# Reading a Charged Helix: Lecture Notes on a Minibinder Interface

The target is the malonate decarboxylase acyl carrier protein from Bacillaceae, possibly one domain of it. The binder is a 75-residue minibinder. The chemical problem is a crowded one: the site mixes acidic and basic side chains at close quarters, with a few greasy patches between them. A binder must match each charge with its opposite, avoid placing like beside like, and still bury some hydrophobic surface.

Nothing here was measured. The structures are predicted, and each verdict on binding is a computed one, drawn from how a structure prediction model judged the interface.

Target sequence: MEKISYTFPATKQIEHFAHVGVVGSGDLEVIIKPTNHSKTNITIRTGIRGYKTIWESVIHRFFQEHDISAEVKINDFGATPGVVKLRLEQALEVCCHDKYNKN

Starting binder sequence: MNPILLEAYRELKAAGKGHFSKETVDFFRRLAANGEESPMRLINALVDFVADNSDSRAEKRSALQLRDIVSALAQ

Predicted complex (target, then binder):
């Protein structure tokens, strides 16, 4: 599996641990753990090589607006783009409840 | 018909869940007509469809819930 890491500065503390998704073919597991390090530290393990540019785009889309102080682990078992999108939205909903739950 | 997809859909509706638009239900029926295709490939196609075509958080949650049931039945 390929491993990709990103780090962003963060100003927001979160209260909720998030663990969504399942270990399985075509799925994505997302774990978000609150920290007090004032940074978002993202580690991606993916079974699909050569997707670094795609992951960079996804990570910037989802985490630049959510500058949470957290450690984020993403385990990708060959998820389709829609599964990636919805699992990340689900994880952010769980850890960042009021900010993401405006509907 | 794909029995795992149909069983998963029935289970979700029996739990009082599965808030899908008519457009999504129609797409699901076309997917479920593929009895020889992998249930996981079919449900991932449904999730991709919802992700691309829906602004409804309830529909998005329902799609993931359905996918979770399909995954459990396919094991």
């Amino acid at each position: 599996m390929e491993k990709i890491s990103y780090t962003f500065p963060a100003t927001k503390q979160i209260e909720h641990f998030a663990h969504v998704g399942v270990v399985g073919s075509g799925d994505l597991e997302v774990i978000i753990k609150p920290t007090n390090h004032s940074k978002t530290n993202i580690t991606i393990r993916t079974g699909i090589r050569g997707y670094k540019t795609i992951w960079e785009s996804v990570i910037h889309r989802f985490f630049q607006e959510h500058d949470i102080s957290a450690e984020v682990k993403i385990n990708d078992f060959g998820a389709t783009p829609g599964v990636v999108k919805l699992r990340l939205e689900q994880a952010l909903e769980v850890c960042c409840h009021d900010k993401y739950n405006k509907n | 018909m794909n029995p795992i997809l149909l069983e998963a859909y029935r289970e979700l509706k029996a739990a009082g869940k599965g808030h899908f638009s008519k457009e999504t239900v129609d797409f699901f029926r076309r997917l479920a007509a593929n009895g020889e295709e992998s249930p996981m490939r079919l449900i991932n196609a449904l999730v991709d469809f919802v992700a691309d075509n829906s602004d409804s958080r309830a529909e998005k949650r329902s799609a993931l819930q359905l996918r979770d049931i399909v995954s459990a039945l396919a094991q």

On the target, a helix carries K85, L86, R87, E89, Q90 and E93, with P81, G82 and V83 at its beginning. Beside it lie the V22–D27 stretch, T80 and the Y100 region. The binder meets this surface with its helices 3 and 4. Each design below was compared with the current lead, which at first was the starting binder.

## 1. N44H and R57K

Two edits came together. On helix 3, binder N44 packed against target T80. On helix 4, binder R57 formed a salt bridge with E93, hydrogen-bonded to the backbone of Y100 and packed on N103. Once N44H and R57K were introduced, the binder became, by prediction, a much weaker binder. The lead stayed as it was. The model no longer settled on a definite pose, so no new contacts can be read. R57K preserves the positive charge, but the pair alone cannot show which edit did the harm.

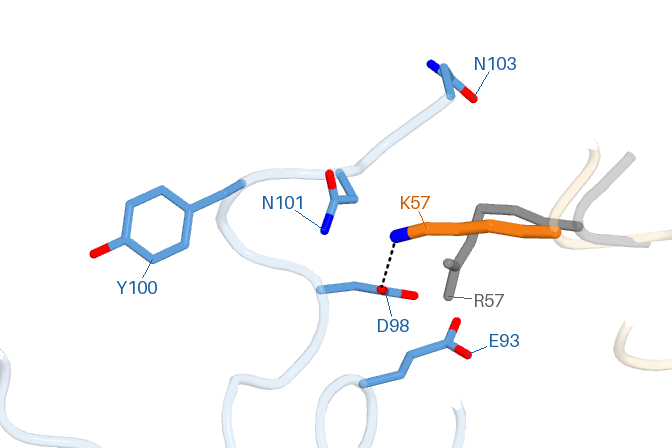
Close-up of R57K near target residues E93, Y100 and N103, with the old side chain in gray, the new one in orange and the target's residues in blue. The close-ups each come from a single predicted structure, whose polar contacts are dashed; the text goes by what most predictions agree on, which may be fewer bonds.

## 2. K60Y

Binder K60, on helix 4, packed on L86 and formed a salt bridge with E89, although it also sat near the like-charged K85. Given K60Y, the design was expected to fall far short of the current lead in binding the target, and the edit was dropped. Again the predicted pose was uncertain. A likely reason is that tyrosine, though large enough to pack, has no positive charge to offer E89.

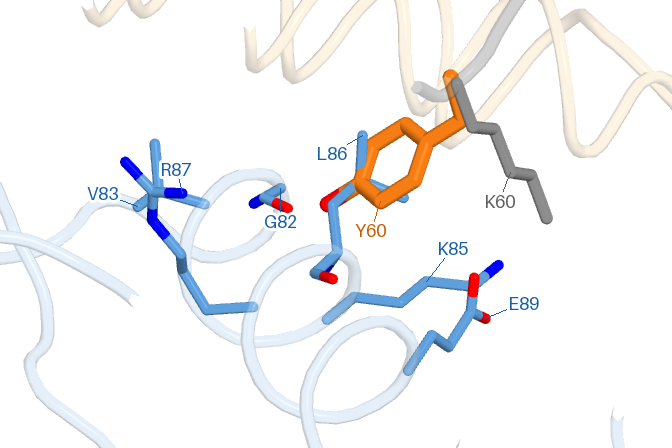
Close-up of K60Y, laid onto the earlier design's pose, near target residues K85, L86 and E89.

## 3. D68M

Binder D68, on helix 4, formed a salt bridge with R87 while lying close to the like-charged D27. The D68M variant was predicted to bind the target less avidly than the current lead, which was kept. M68 packed on V22 instead, and the neighboring R67 picked up contacts with S25 and G26, while V47 lost its packing on L86. The new greasy contact probably did not repay the lost charge pairing with R87.

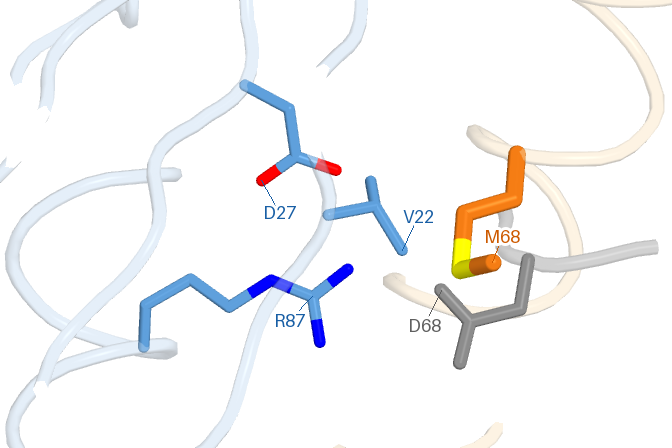
Close-up of D68M near target residues V22, D27 and R87.

## 4. R67K

Binder R67, on helix 4, formed a salt bridge with D27, packed on D27 and V83, and hydrogen-bonded to the backbone of G26. It also lay close to R87, another positive charge. The predicted effect of R67K on binding was positive, and the edit was carried forward. K67 kept the salt bridge and the packing, though the G26 hydrogen bond was missing from this pose, as was N44's contact with T80. The closeness to R87 was gone too, so relief of repulsion is a plausible reason for the gain.

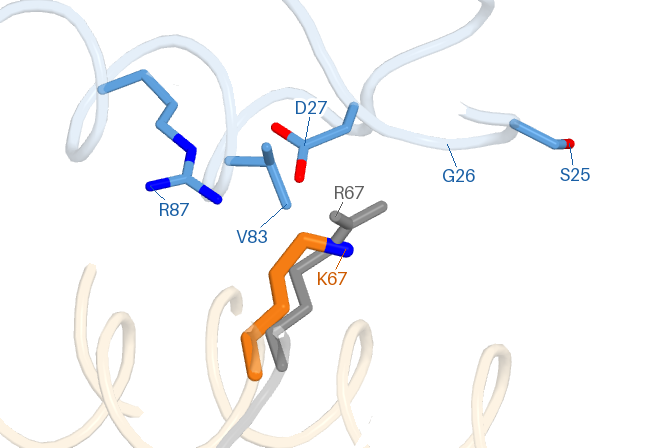
Close-up of R67K near target residues G26, D27, V83 and R87.

## 5. D48L

Binder D48, on helix 3, hydrogen-bonded to T80 and to the backbone of G82. Once D48L was introduced, the binder became a much weaker one in the model's estimate, and the lead did not change. No definite pose emerged. Leucine's side chain cannot form hydrogen bonds, which probably left those polar partners unsatisfied.

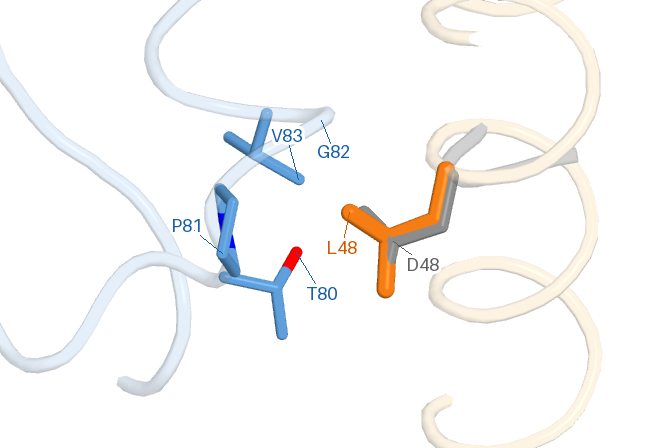
Close-up of D48L, laid onto the earlier design's pose, near target residues T80, G82 and V83.

## 6. D48A and D68N

This design paired two edits at positions already met: D48, with its hydrogen bonds to T80 and G82, and D68, with its salt bridge to R87. Given D48A and D68N, the variant was expected to fall far short of the current lead, which remained in place. The pose was once more uncertain. Alanine cannot replace the hydrogen bonds, and asparagine carries no charge for R87; the two losses cannot be separated here.

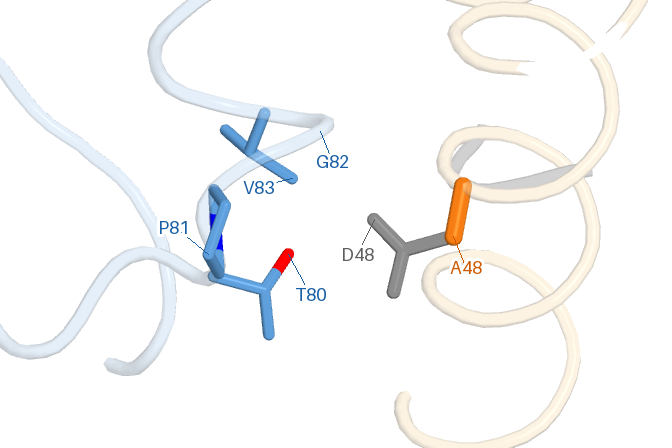
Close-up of D48A near target residues T80, P81, G82 and V83.

## 7. L64M

Binder L64, on helix 4, packed on L86, R87 and Q90. The L64M variant was predicted to bind the target about as well as the current lead, and the edit was not adopted. M64 still packed on L86 and R87, though no longer on Q90. One hydrophobic side chain had replaced another of similar size, which fits the small effect.

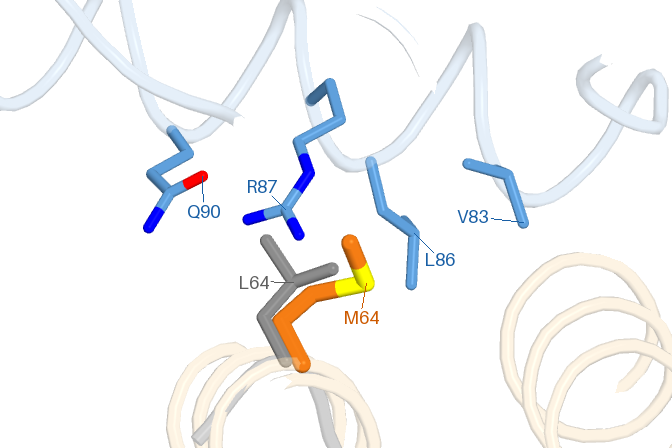
Close-up of L64M near target residues V83, L86, R87 and Q90.

## 8. I4V and A45G

Binder I4, on helix 1, and A45, on helix 3, made no lasting contact with the target. The predicted effect of I4V and A45G on binding was neutral, and neither was carried forward. V4 and G45 stayed out of contact as well, in keeping with that result.

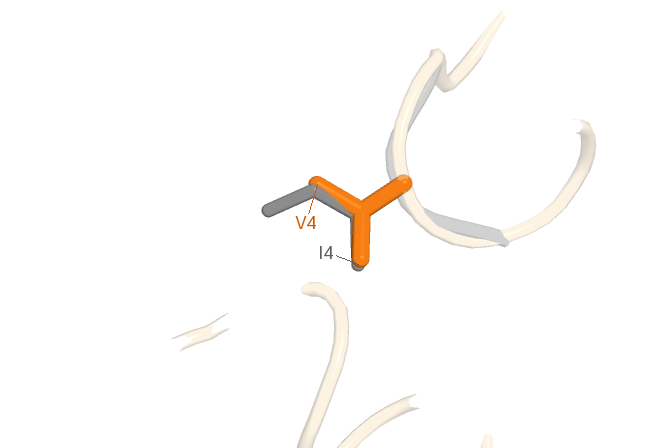
Close-up of I4V, with no target residue close enough to be drawn.

## 9. R57K

This edit returned alone, now in the lead carrying K67. In that lead's predicted pose, R57 held no lasting contact with the target. Once R57K was introduced, the binder became neither a tighter nor a weaker binder, by prediction, and R57 was retained. K57 made only glancing contact with E93, Y100 and K102. Since the charge was unchanged, a small effect is reasonable. The result also casts more suspicion on N44H in the first design, though the background had since changed.

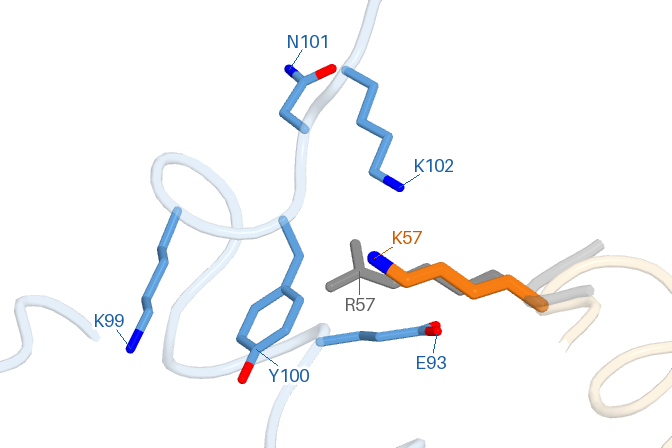
Close-up of R57K near target residues E93, Y100 and K102.

## 10. A51G and D68L

Binder A51, on helix 3, packed on G82 and L86, and its backbone hydrogen-bonded to K85. D68 still held its salt bridge with R87. Given A51G and D68L, the variant was expected to fall far short of the current lead, so both edits were dropped. G51 kept only faint contacts, L68 touched nothing lastingly, and K67 lost its packing on D27. Lost packing and lost charge may both have contributed; the design does not divide the blame.

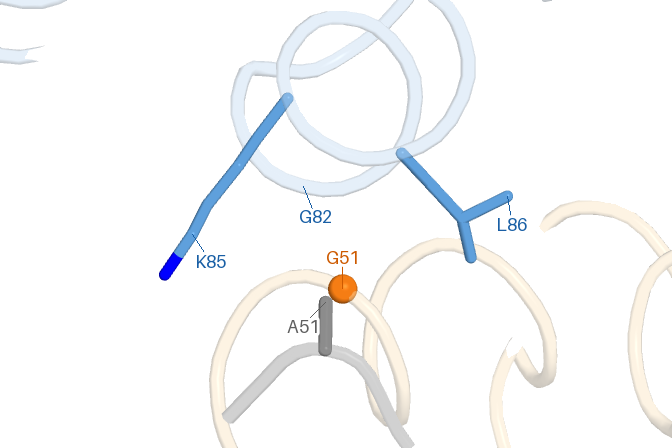
Close-up of A51G near target residues G82, K85 and L86.

## 11. K60R

Binder K60 still packed on L86 and paired with E89, with K85 uncomfortably near. The K60R variant was predicted to bind the target more avidly than the current lead, and R60 joined K67 in the new lead. R60 kept both the packing and the salt bridge, the close approach to K85 was no longer seen, and R57 gained packing on N103. Keeping the positive charge while easing that repulsion may explain the gain.

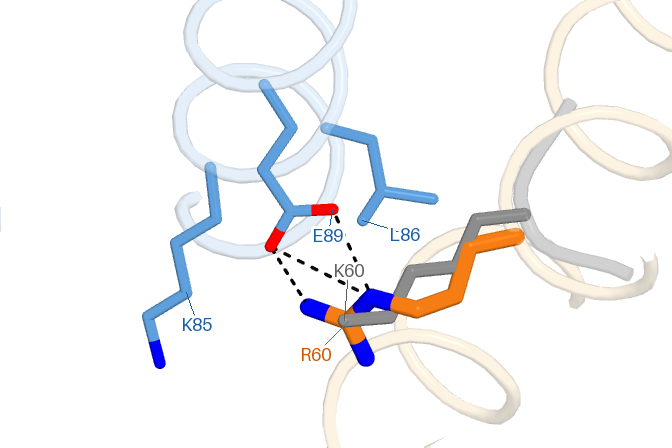
Close-up of K60R near target residues K85, L86 and E89.

## 12. K67N

Binder K67 now formed a salt bridge with D27, packed on D27 and V83, and hydrogen-bonded to the backbone of G26. The predicted effect of K67N on binding was strongly negative, and K67 was kept. N67 retained only a hydrogen bond to D27. Asparagine is shorter and uncharged, so it probably could not supply both the charge pairing and the packing.

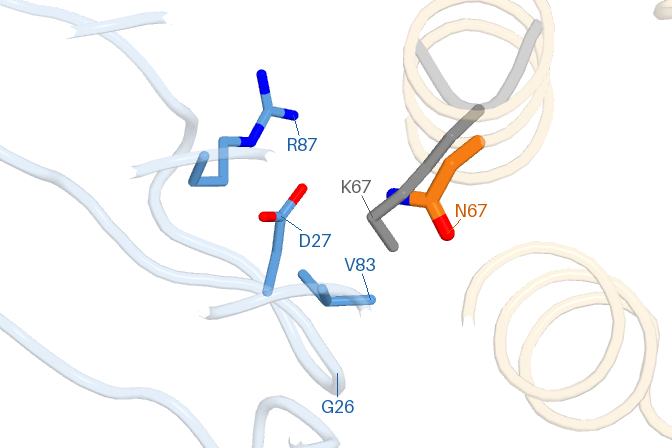
Close-up of K67N near target residues G26, D27, V83 and R87.

## 13. A45K and S71R

Binder A45, on helix 3, and S71, on helix 4, had no lasting contact with the target. Once A45K and S71R were introduced, the binder became a tighter binder, by prediction, and both edits were carried forward. R71 packed on V22 and G24 and hydrogen-bonded to the backbone of S25. K45 still touched nothing, and R57 lost its packing on N103. The visible new contacts belong to R71, but the edits were never tested apart.

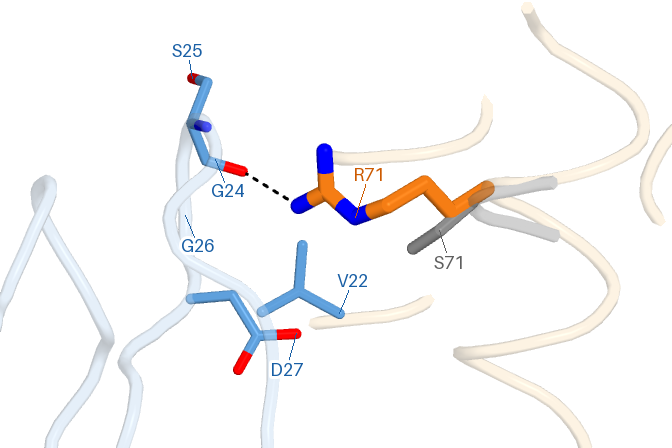
Close-up of S71R near target residues V22, G24, S25 and D27.

## 14. Q65D

Binder Q65, on helix 4, made no lasting contact with the target. Given Q65D, the variant was expected to fall short of the current lead, and Q65 stayed. D65 made no contact either; the one recorded change was that R61 lost its packing on E93. The contacts explain little here, though the added negative charge may have disturbed its surroundings.

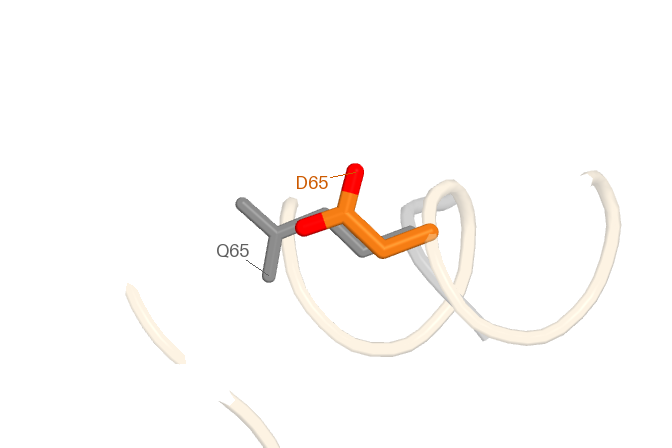
Close-up of Q65D, with no target residue close enough to be drawn.

## 15. R61Q

Binder R61, on helix 4, packed on E93 and formed a salt bridge with it. The R61Q variant was predicted to bind the target less avidly than the current lead, and R61 was retained. Q61 only grazed E93. R71 gained a salt bridge with D27, while N44 lost a hydrogen bond to the backbone of G26. Glutamine is neutral, so the lost charge pairing with E93 is the likeliest reason.

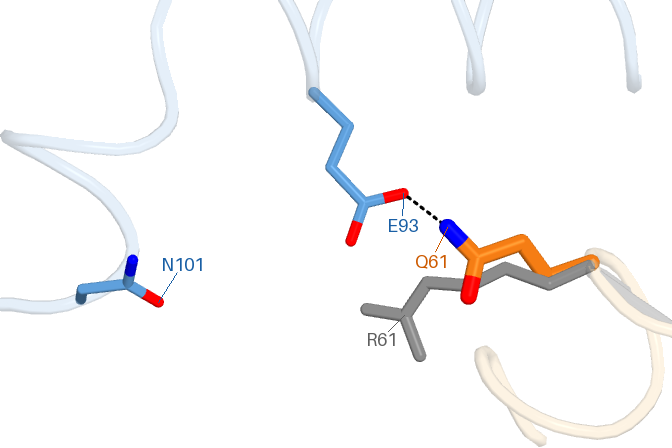
Close-up of R61Q near target residues E93 and N101.

## 16. K67N

The same edit was now placed in the lead that carried R71. K67 again had its salt bridge with D27, its packing on D27 and V83, and its hydrogen bond to the backbone of G26. The predicted effect of K67N on binding was strongly negative, and the lead was unchanged. N67 kept a hydrogen bond to D27. R71 shifted to pair with D27 and hydrogen-bond to the G26 backbone, but gave up its packing on V22. A second positive charge nearby apparently could not stand in for K67.

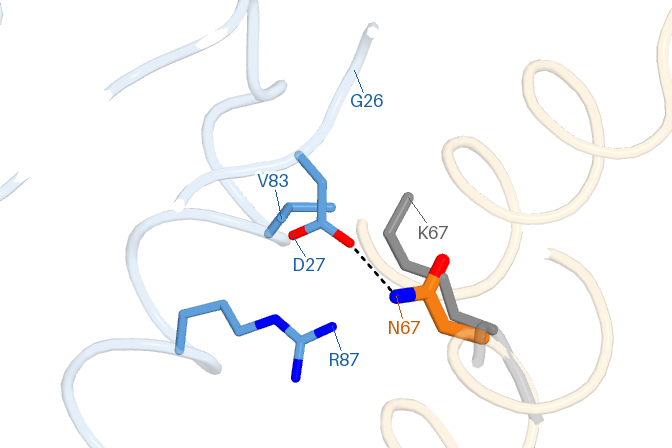
Close-up of K67N near target residues G26, D27, V83 and R87.

## The final design

The overall best was the lead carrying R67K, K60R, A45K and S71R. It was predicted to bind far better than the starting binder, with a confidently modelled interface.

Final binder sequence: MNPILLEAYRELKAAGKGHFSKETVDFFRRLAANGEESPMRLINKLVDFVADNSDSRAERRSALQLKDIVRALAQ

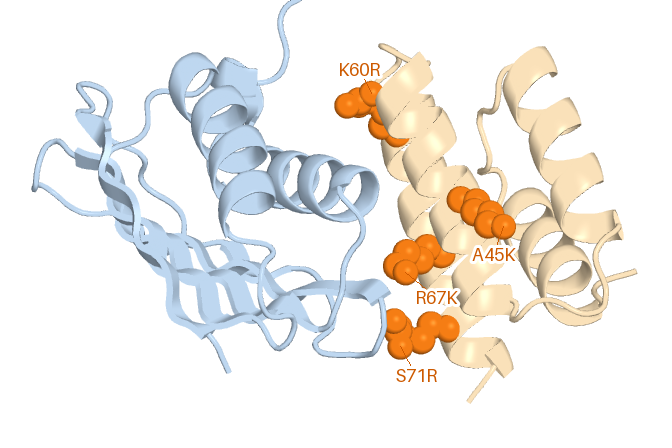
The whole final complex, with the target in pale blue, the binder in pale orange and the side chains that differ from the start as orange spheres.

## What this target wants from a binder

The predictions favor a helix 4 whose charges answer the target's one by one. Position 67 wants lysine for D27: arginine scored lower, and asparagine failed twice. Position 60 wants a positive charge for E89, with arginine favored over lysine and tyrosine a poor choice. Position 61 wants arginine for E93. Position 68 appears to want aspartate for R87; methionine alone was worse, while asparagine and leucine were tried only beside other edits.

On helix 3, position 48 favors aspartate, which can hydrogen-bond to T80 and G82. Alanine at 51 packs well, though glycine there was never tested alone. Position 64 needs a hydrophobic side chain, and leucine or methionine will serve. Position 57 accepted lysine for arginine when tested alone. Arginine at 71 looks useful beside V22, G24 and S25, with the caution that it arrived together with A45K.

What to avoid, on these predictions, is trading a paired charge for a neutral or greasy side chain, crowding like charges together, and assuming that a position without contacts is free: Q65D was predicted to cost binding all the same.